# Mutating an antibody Fv against a winged helix-turn-helix protein

The starting design is an antibody Fv that sits across a helical patch and a neighbouring loop of a winged helix-turn-helix domain-containing protein from Haloarchaeobius.

Target sequence: MSAHQSFDPPLTQALAYPARVAILGILVERHDERLGASEVATEADLSPSTFHDHRDALIGLGLMEKHDGEGYPSYSLADTEQTAILRELNTVLSRLYAEQEDFSASVEEFVE

Starting design: VH: DVQLQESGPSLVKPSQTLSLTCSVTGDSITSGSWSWIRKFPGNRLEYMGYVSKSGKTYYNPSLKSRISITRDTSKNQYYLDLNSVTTEDTATYYCANGDLEYWGQGTLVTVSA VL: DIVLTQSPATLSVTPGNSVSLSCRASQSVYDYLHWYQQKSHESPRLLIKYVTESMSGIPSRFRGRGRGTRFRLSINSVETEDFGMYFCQQVQEPHSTFGGGTKLEIK

Modelled complex:
Amino acid sequence: MSAHQSFDPPLTQALAYPARVAILGILVERHDERLGASEVATEADLSPSTFHDHRDALIGLGLMEKHDGEGYPSYSLADTEQTAILRELNTVLSRLYAEQEDFSASVEEFVE
Amino acid sequence: DVQLQESGPSLVKPSQTLSLTCSVTGDSITSGSWSWIRKFPGNRLEYMGYVSKSGKTYYNPSLKSRISITRDTSKNQYYLDLNSVTTEDTATYYCANGDLEYWGQGTLVTVSA
Amino acid sequence: DIVLTQSPATLSVTPGNSVSLSCRASQSVYDYLHWYQQKSHESPRLLIKYVTESMSGIPSRFRGRGRGTRFRLSINSVETEDFGMYFCQQVQEPHSTFGGGTKLEIK
Repeated sequence: MSAHQSFDPPLTQALAYPARVAILGILVERHDERLGASEVATEADLSPSTFHDHRDALIGLGLMEKHDGEGYPSYSLADTEQTAILRELNTVLSRLYAEQEDFSASVEEFVE
Repeated sequence: DVQLQESGPSLVKPSQTLSLTCSVTGDSITSGSWSWIRKFPGNRLEYMGYVSKSGKTYYNPSLKSRISITRDTSKNQYYLDLNSVTTEDTATYYCANGDLEYWGQGTLVTVSA
Repeated sequence: DIVLTQSPATLSVTPGNSVSLSCRASQSVYDYLHWYQQKSHESPRLLIKYVTESMSGIPSRFRGRGRGTRFRLSINSVETEDFGMYFCQQVQEPHSTFGGGTKLEIK
């Protein structure tokens, strides 16, 4: 089971699992793609078993969507309000990390 | 309502190419994925491969480079070519959509000298 | 290849009795397993997707269960229209495979 408890804040109940965050990170970066379970697991550095331990919870939260019709199932970031927020957060974090790198590069260039 | 129908020869000689056509009605062939499956004598089913919505193909490794699945969107048809057949390729061949919900009626192809 | 072993090969039953058909996978396929029925002179008919998801129009007497390597299809109170072949299929990866089938026949 999850570490989930009904008294935890909603964010903790949903995301207090490193595996879920790893899966969502892959799906957010590739939000317009449909990926097989093995591909998601590999890119998230998880075993297939760990992916499947969290699959249904992520789908139930409206964070991940399962697709069929291509002969085998594939997964994508869901198209929901909560995933729109996740994509925006990822964009902000990407800018933050880029600013940190630019500062470091500018310092090196200056000292050179 | 999606309907699929196989057509092609019922008898093919060893070493020849087996060529089958699947005619699709009730949906555009470009709106989905399309599969070929065969059933051998003795009731063994084998998934042969598909052509995806985007036109990409997947082929069963056991068929290696002998198989080709193509489509003609203007005729709303897709095709199976199986090269260098042997008597072991004798089977009933089915076309079906990607999630195998809609199947053709099947066509028996016998490979015999 | 993932091997699916169906048992028994033939199951004889009197209409009105219930049966359970077995499908075992050589490795875990999680819940990526479908069930098909094929009656004489007909094409296969998809009954159940992903172990438990009944297709539209499938009688409720058909029920699937299982996960991992062990799966069963139950038919509660078999009707004469149910006789025929039953196949399981794993769809975990593009290289899909089928079980060898169980023939359900009248006793």

Residues are numbered sequentially along each chain, not by an antibody convention. All structures and binding changes here are computed, and none is confirmed by measurement.

Light-chain Tyr30, Asp31 and Tyr32 face the target's helical surface around His52 and Arg55, while light-chain Lys49 and Tyr50 meet target Asp68. Heavy-chain Ser33 and Gly98 and light-chain Pro94 engage the target loop, which runs from Asp68 to Pro73.

## Light-chain valine 91 to tyrosine

Against the starting design, this mutation is predicted to make a better binder. In CDR-L3, valine only grazes the target loop, whereas tyrosine rests against its Gly71 and Tyr72. Heavy-chain Tyr50 gains a hydrogen bond to target Tyr72, and heavy-chain Asp99 gains one to the target Gly69 backbone while escaping the like charge of target Asp68. The benefit may therefore come from resettling the whole loop. The mutation is carried forward.

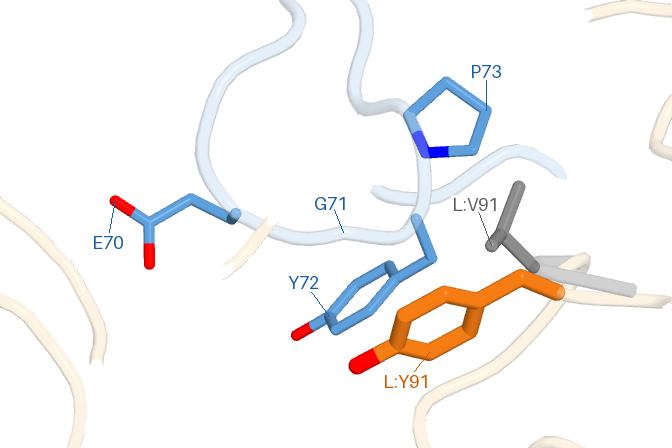
Light-chain valine 91 to tyrosine beside target Glu70 to Pro73, with the old side chain gray, the new one orange and target residues blue. Each close-up shows one of several predicted models, with close polar atoms joined by dashes; only those that persist from model to model count as bonds in the text.

## Heavy-chain serine 52 to alanine; light-chain tyrosine 30 to histidine, tyrosine 50 to phenylalanine and tyrosine 91 to tryptophan

Against the best design so far, this candidate loses on predicted affinity. Light-chain His30 keeps target Pro48 and His52 but gives up Ser49, and light-chain Phe50 lacks the hydroxyl that bonded to target Asp68. The other two positions keep similar contacts, although heavy-chain Gly98 and Asp99 lose backbone bonds to the target loop. Lost hydrogen bonds plausibly matter, but no single mutation can be blamed.

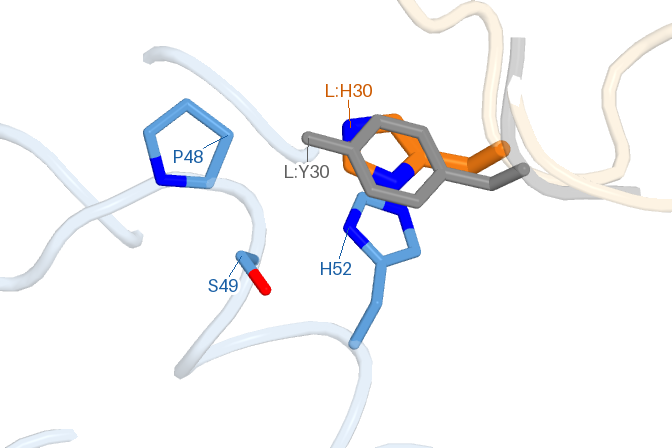
Light-chain tyrosine 30 to histidine beside target Pro48, Ser49 and His52.

## Light-chain proline 94 to tyrosine

Compared with the best design so far, this candidate shows a predicted loss of affinity. Either side chain lies against target Tyr72, so the aromatic ring finds no new partner. Meanwhile heavy-chain Tyr50 loses its hydrogen bond to that residue, and heavy-chain Ser33 shifts its bond from the side chain of target Glu70 to the backbone. The ring may unsettle its neighbours.

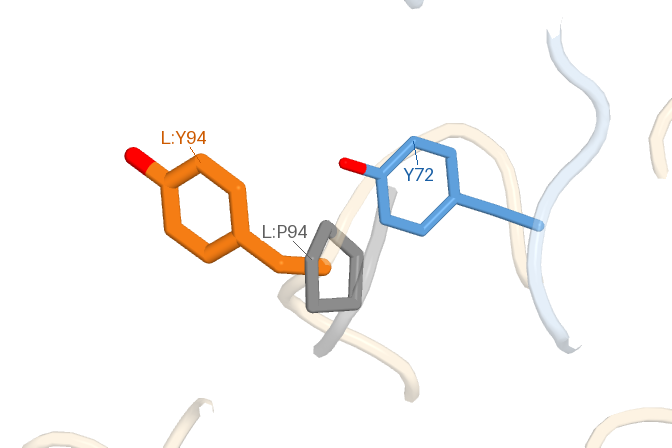
Light-chain proline 94 to tyrosine beside target Tyr72.

## Light-chain aspartate 31 to serine

Carrying this mutation, the Fv is predicted to bind far worse than the best design so far. Asp31, in CDR-L1, forms a salt bridge with target Arg55, which short, neutral serine cannot reproduce. The candidate has no reliable modelled position on the target, suggesting that this charge pair helps anchor the complex.

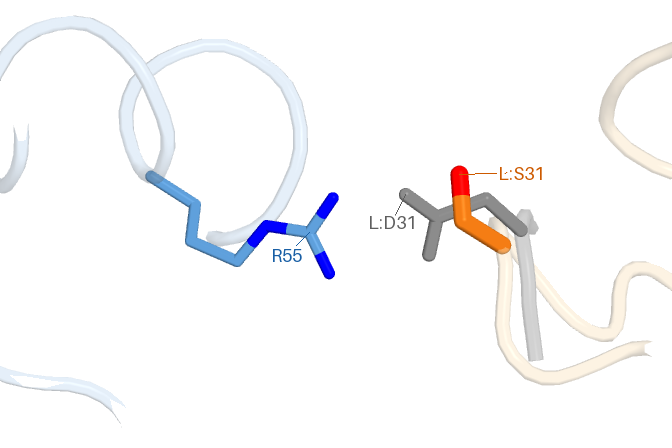
Light-chain aspartate 31 to serine near target Arg55, overlaid on the earlier design's pose.

## Heavy-chain serine 33 to proline, glycine 98 to proline and aspartate 99 to tyrosine; light-chain tyrosine 32 to histidine

Predicted affinity declines sharply from the best design so far. The original heavy-chain residues hydrogen-bond along target Gly69 to Gly71, and light-chain Tyr32 bonds to target His52, Arg55 and Tyr75. Proline restricts the backbone and lacks an amide hydrogen, while histidine has less reach than tyrosine. Both parts of the interface may suffer, but the docking is too uncertain to show new contacts.

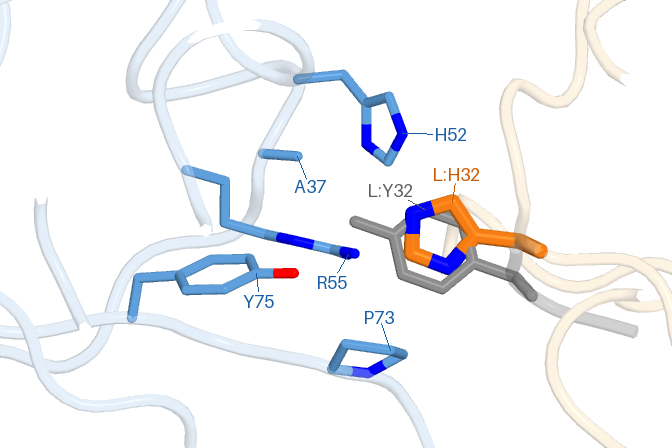
Light-chain tyrosine 32 to histidine among target Ala37, His52, Arg55, Pro73 and Tyr75.

## Heavy-chain tyrosine 50 to asparagine and lysine 53 to glycine; light-chain tyrosine 30 to tryptophan and tyrosine 32 to valine

One would expect this candidate to bind much more weakly than the best design so far. Heavy-chain Lys53 only brushes target Glu70, but each replaced tyrosine supplies both packing and hydrogen bonding. Valine, for example, can do neither job at light-chain Tyr32's full reach. No dependable complex emerges, and the four effects cannot be separated.

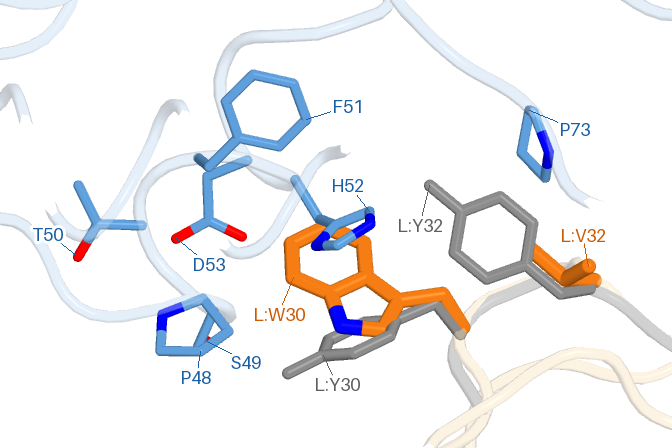
Light-chain tyrosine 32 to valine and tyrosine 30 to tryptophan near target Pro48 to Asp53 and Pro73, overlaid on the earlier pose.

## Heavy-chain tyrosine 50 to phenylalanine, serine 52 to threonine and glycine 98 to alanine; light-chain tyrosine 91 to phenylalanine

Against the best design so far, these mutations leave predicted binding about unchanged. Heavy-chain Phe50 still lies against target Tyr72 without a hydrogen bond, heavy-chain Thr52 makes no lasting contact, and light-chain Phe91 moves to target Pro73. Heavy-chain Ala98 loses the backbone bond to target Gly71. The contacts do not explain why these losses cost so little, and the mutations are not kept.

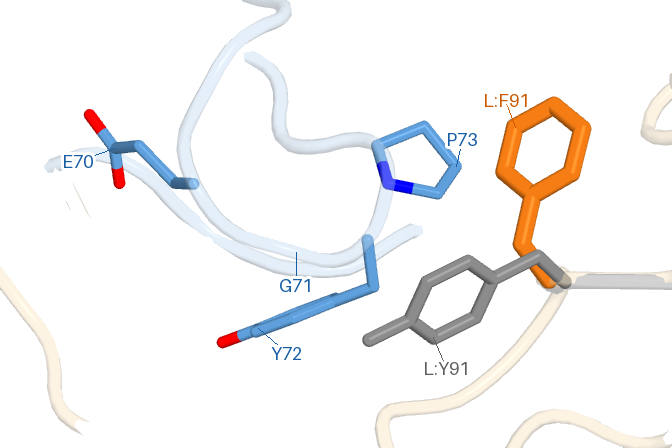
Light-chain tyrosine 91 to phenylalanine beside target Glu70 to Pro73.

## Light-chain tyrosine 30 to serine

This candidate loses heavily to the best design so far on predicted affinity. Tyr30 covers target Pro48, Ser49 and His52 and hydrogen-bonds to the Ser49 backbone. Serine retains a hydroxyl but has neither the ring's surface nor its length, which probably explains why the Fv can no longer be placed with confidence.

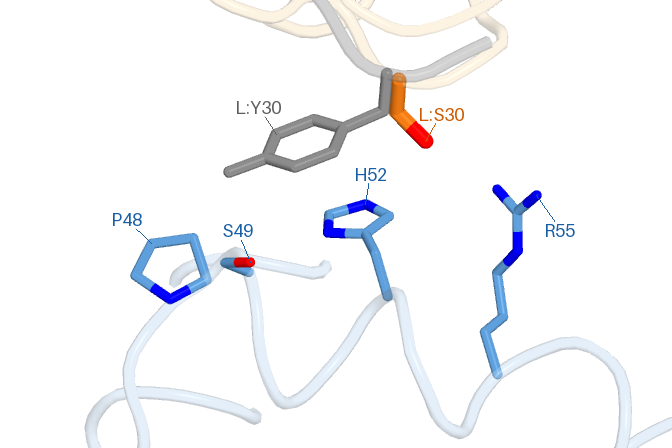
Light-chain tyrosine 30 to serine near target Pro48, Ser49, His52 and Arg55, overlaid on the earlier pose.

## Heavy-chain serine 33 to alanine and serine 52 to asparagine; light-chain glutamate 93 to aspartate and proline 94 to arginine

Compared with the best design so far, this candidate shows a predicted gain in affinity. Heavy-chain Ala33 stays against target Glu70 without serine's hydrogen bond, and heavy-chain Asn52 only skims it. Light-chain Asp93 gives up a bond to target Ser38, while light-chain Arg94 takes over the contact with target Tyr72. Heavy-chain Asp99 adds a bond to the target Glu70 backbone.

Arginine can pair favorably with an aromatic ring and may suit the nearby acidic loop, but the contacts do not single out a cause. All four mutations are carried forward.

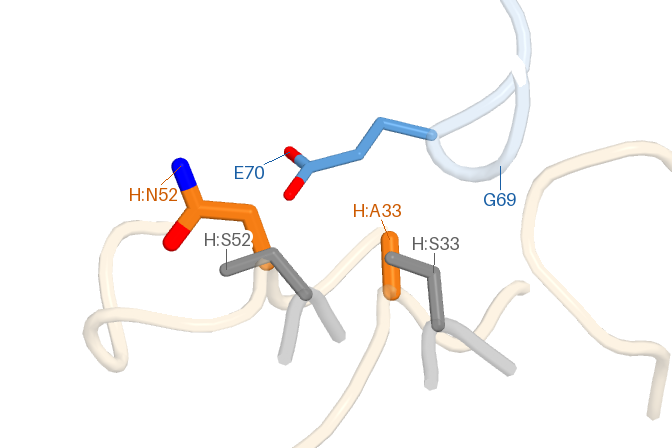
Heavy-chain serine 33 to alanine and serine 52 to asparagine beside target Gly69 and Glu70.

## Heavy-chain tyrosine 50 to arginine and asparagine 52 to glutamine; light-chain tyrosine 32 to proline and tyrosine 91 to aspartate

Carrying these mutations, the Fv is predicted to bind far worse than the best design so far. Light-chain Tyr32's hydrogen-bonding group is removed, and charges replace both rings that rested on target Tyr72. Light-chain Asp91 would also lie near the target's acidic loop. Any of these could contribute, since no trustworthy bound arrangement is found.

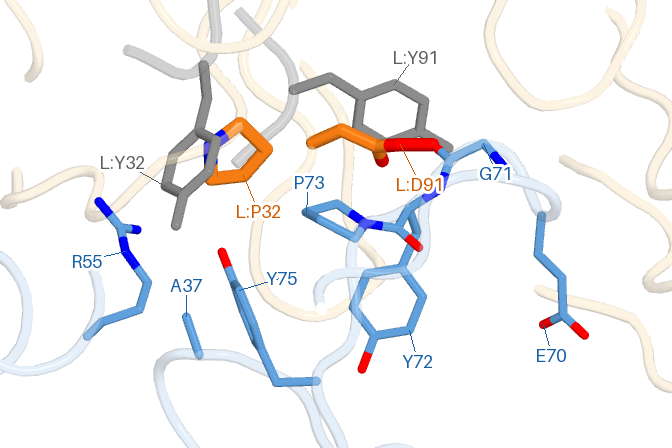
Light-chain tyrosine 32 to proline and tyrosine 91 to aspartate near target Ala37, Arg55, Glu70 to Pro73 and Tyr75.

## Light-chain tyrosine 91 to valine

Predicted affinity improves over the best design so far. The restored valine again only grazes the target loop, but heavy-chain Tyr50 switches its hydrogen bond from target Tyr72 to Glu70, and heavy-chain Asn52 now contacts and bonds to Glu70 too.

Tyrosine was favored here before the four retained mutations arrived, so the preference depends on its surroundings. The smaller residue may now let the loop settle against CDR-H2. Valine is carried forward.

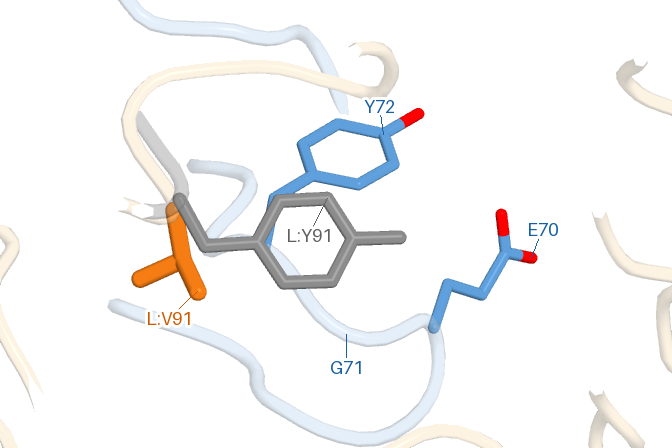
Light-chain tyrosine 91 to valine beside target Glu70, Gly71 and Tyr72.

## Heavy-chain tyrosine 50 to leucine

One would expect this candidate to bind about as tightly as the best design so far. Leucine lies against target Glu70 but leaves Tyr72, and the hydrogen bonds from heavy-chain positions 50 and 52 to Glu70 disappear. Light-chain Arg94 gains a bond to target Tyr72, which may compensate. Tyrosine is retained.

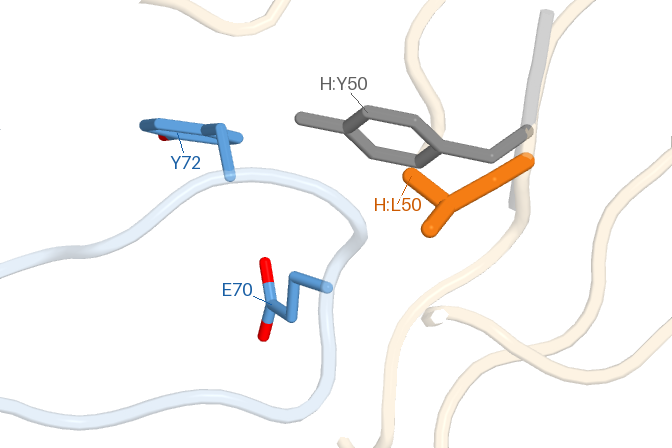
Heavy-chain tyrosine 50 to leucine beside target Glu70 and Tyr72.

## Heavy-chain alanine 33 to serine, asparagine 52 to serine and tyrosine 58 to aspartate; light-chain arginine 94 to proline

Against the best design so far, these mutations are predicted to make a much poorer binder. Heavy-chain Ser33 gains a bond to the target Gly69 backbone, but heavy-chain Ser52 and Tyr50 make none to target Glu70, and heavy-chain Asp99 loses its bonds to the target Glu70 and Gly71 backbone. Light-chain Pro94 still meets target Tyr72.

Heavy-chain position 58 has no lasting contact either way. Still, adding aspartate while removing arginine makes the Fv more negative, which may compound the looser hold on an acidic loop.

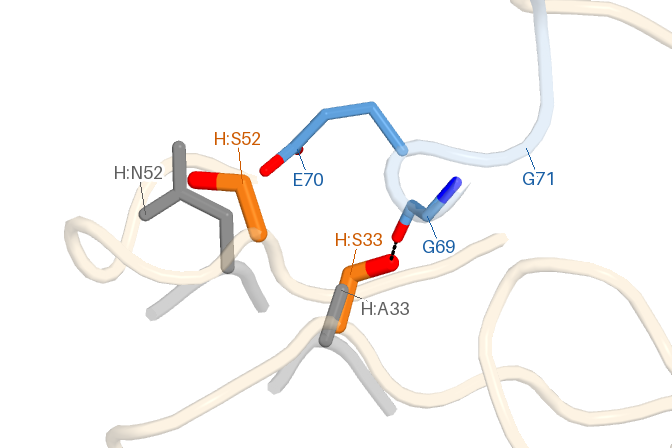
Heavy-chain alanine 33 to serine and asparagine 52 to serine beside target Gly69, Glu70 and Gly71.

## Heavy-chain glycine 98 to tyrosine

This candidate loses by a wide margin to the best design so far on predicted affinity. Gly98, in CDR-H3, bonds backbone to backbone with target Gly71, a close approach that leaves little room. The new placement is uncertain, but because an alanine-bearing candidate lost that bond at little cost, crowding is the likelier cause.

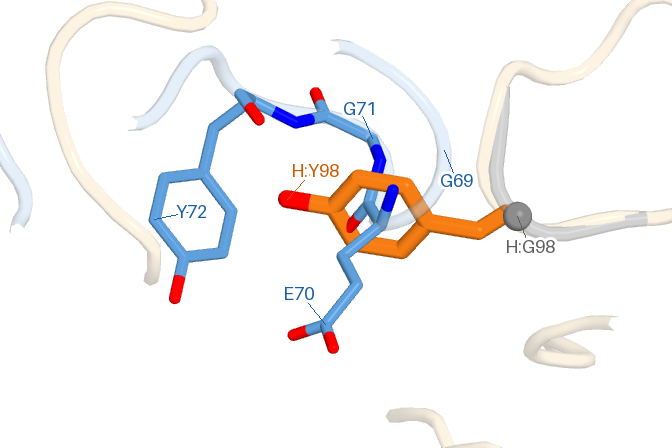
Heavy-chain glycine 98 to tyrosine near target Gly69 to Tyr72, overlaid on the earlier pose.

## Light-chain tyrosine 50 to isoleucine

Compared with the best design so far, this candidate shows a large predicted loss of affinity. In CDR-L2, tyrosine spans target Lys66, Asp68 and Pro73 and hydrogen-bonds to Asp68. Isoleucine only brushes Lys66 and Pro73, and light-chain Asp31 replaces light-chain Tyr32 as the bonding partner of target His52. A short, branched side chain apparently cannot cover this surface.

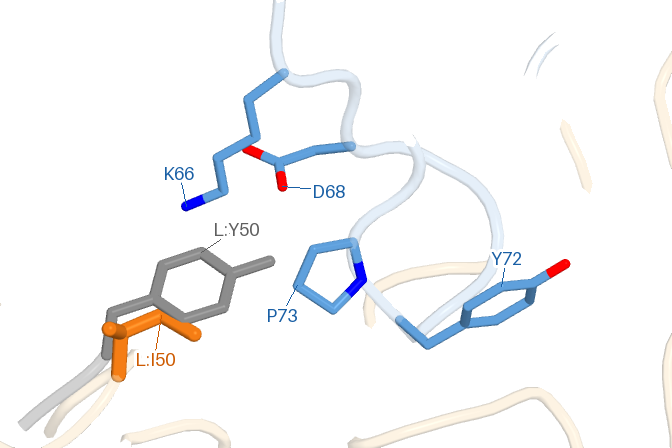
Light-chain tyrosine 50 to isoleucine beside target Lys66, Asp68, Tyr72 and Pro73.

## What this target wants from a binder

The best design overall differs from the start by heavy-chain serine 33 to alanine and serine 52 to asparagine, and light-chain glutamate 93 to aspartate and proline 94 to arginine. It is predicted to bind far better, with a confidently modelled interface.

Final design: VH: DVQLQESGPSLVKPSQTLSLTCSVTGDSITSGAWSWIRKFPGNRLEYMGYVNKSGKTYYNPSLKSRISITRDTSKNQYYLDLNSVTTEDTATYYCANGDLEYWGQGTLVTVSA VL: DIVLTQSPATLSVTPGNSVSLSCRASQSVYDYLHWYQQKSHESPRLLIKYVTESMSGIPSRFRGRGRGTRFRLSINSVETEDFGMYFCQQVQDRHSTFGGGTKLEIK

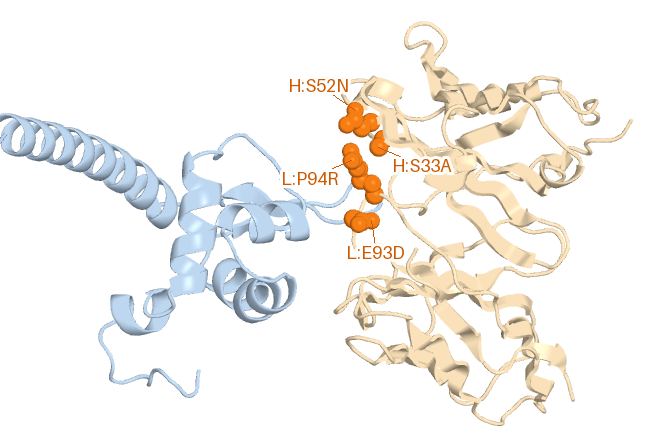
The final complex, with the target pale blue, the binder pale orange and side chains that differ from the start as orange spheres.

On the light chain, the predictions favor tyrosine at 30 over target Pro48 to His52, an acid at 31 opposite target Arg55, and tyrosine at 50 across target Lys66, Asp68 and Pro73. Light-chain Tyr32 also appears central, although it is only ever mutated alongside other residues.

Around the target loop, they favor a very small residue at heavy-chain 98 and hydrogen-bonding side chains at heavy-chain 52 and 99. Heavy-chain Ala33 and light-chain Asp93 and Arg94 are supported as part of a group, and with that group light-chain 91 prefers valine to tyrosine. Heavy-chain 50 accepts either tyrosine or leucine.

The predictions argue against shrinking the light-chain tyrosines at 30 and 50, breaking the salt bridge to target Arg55, or adding bulk opposite target Gly71.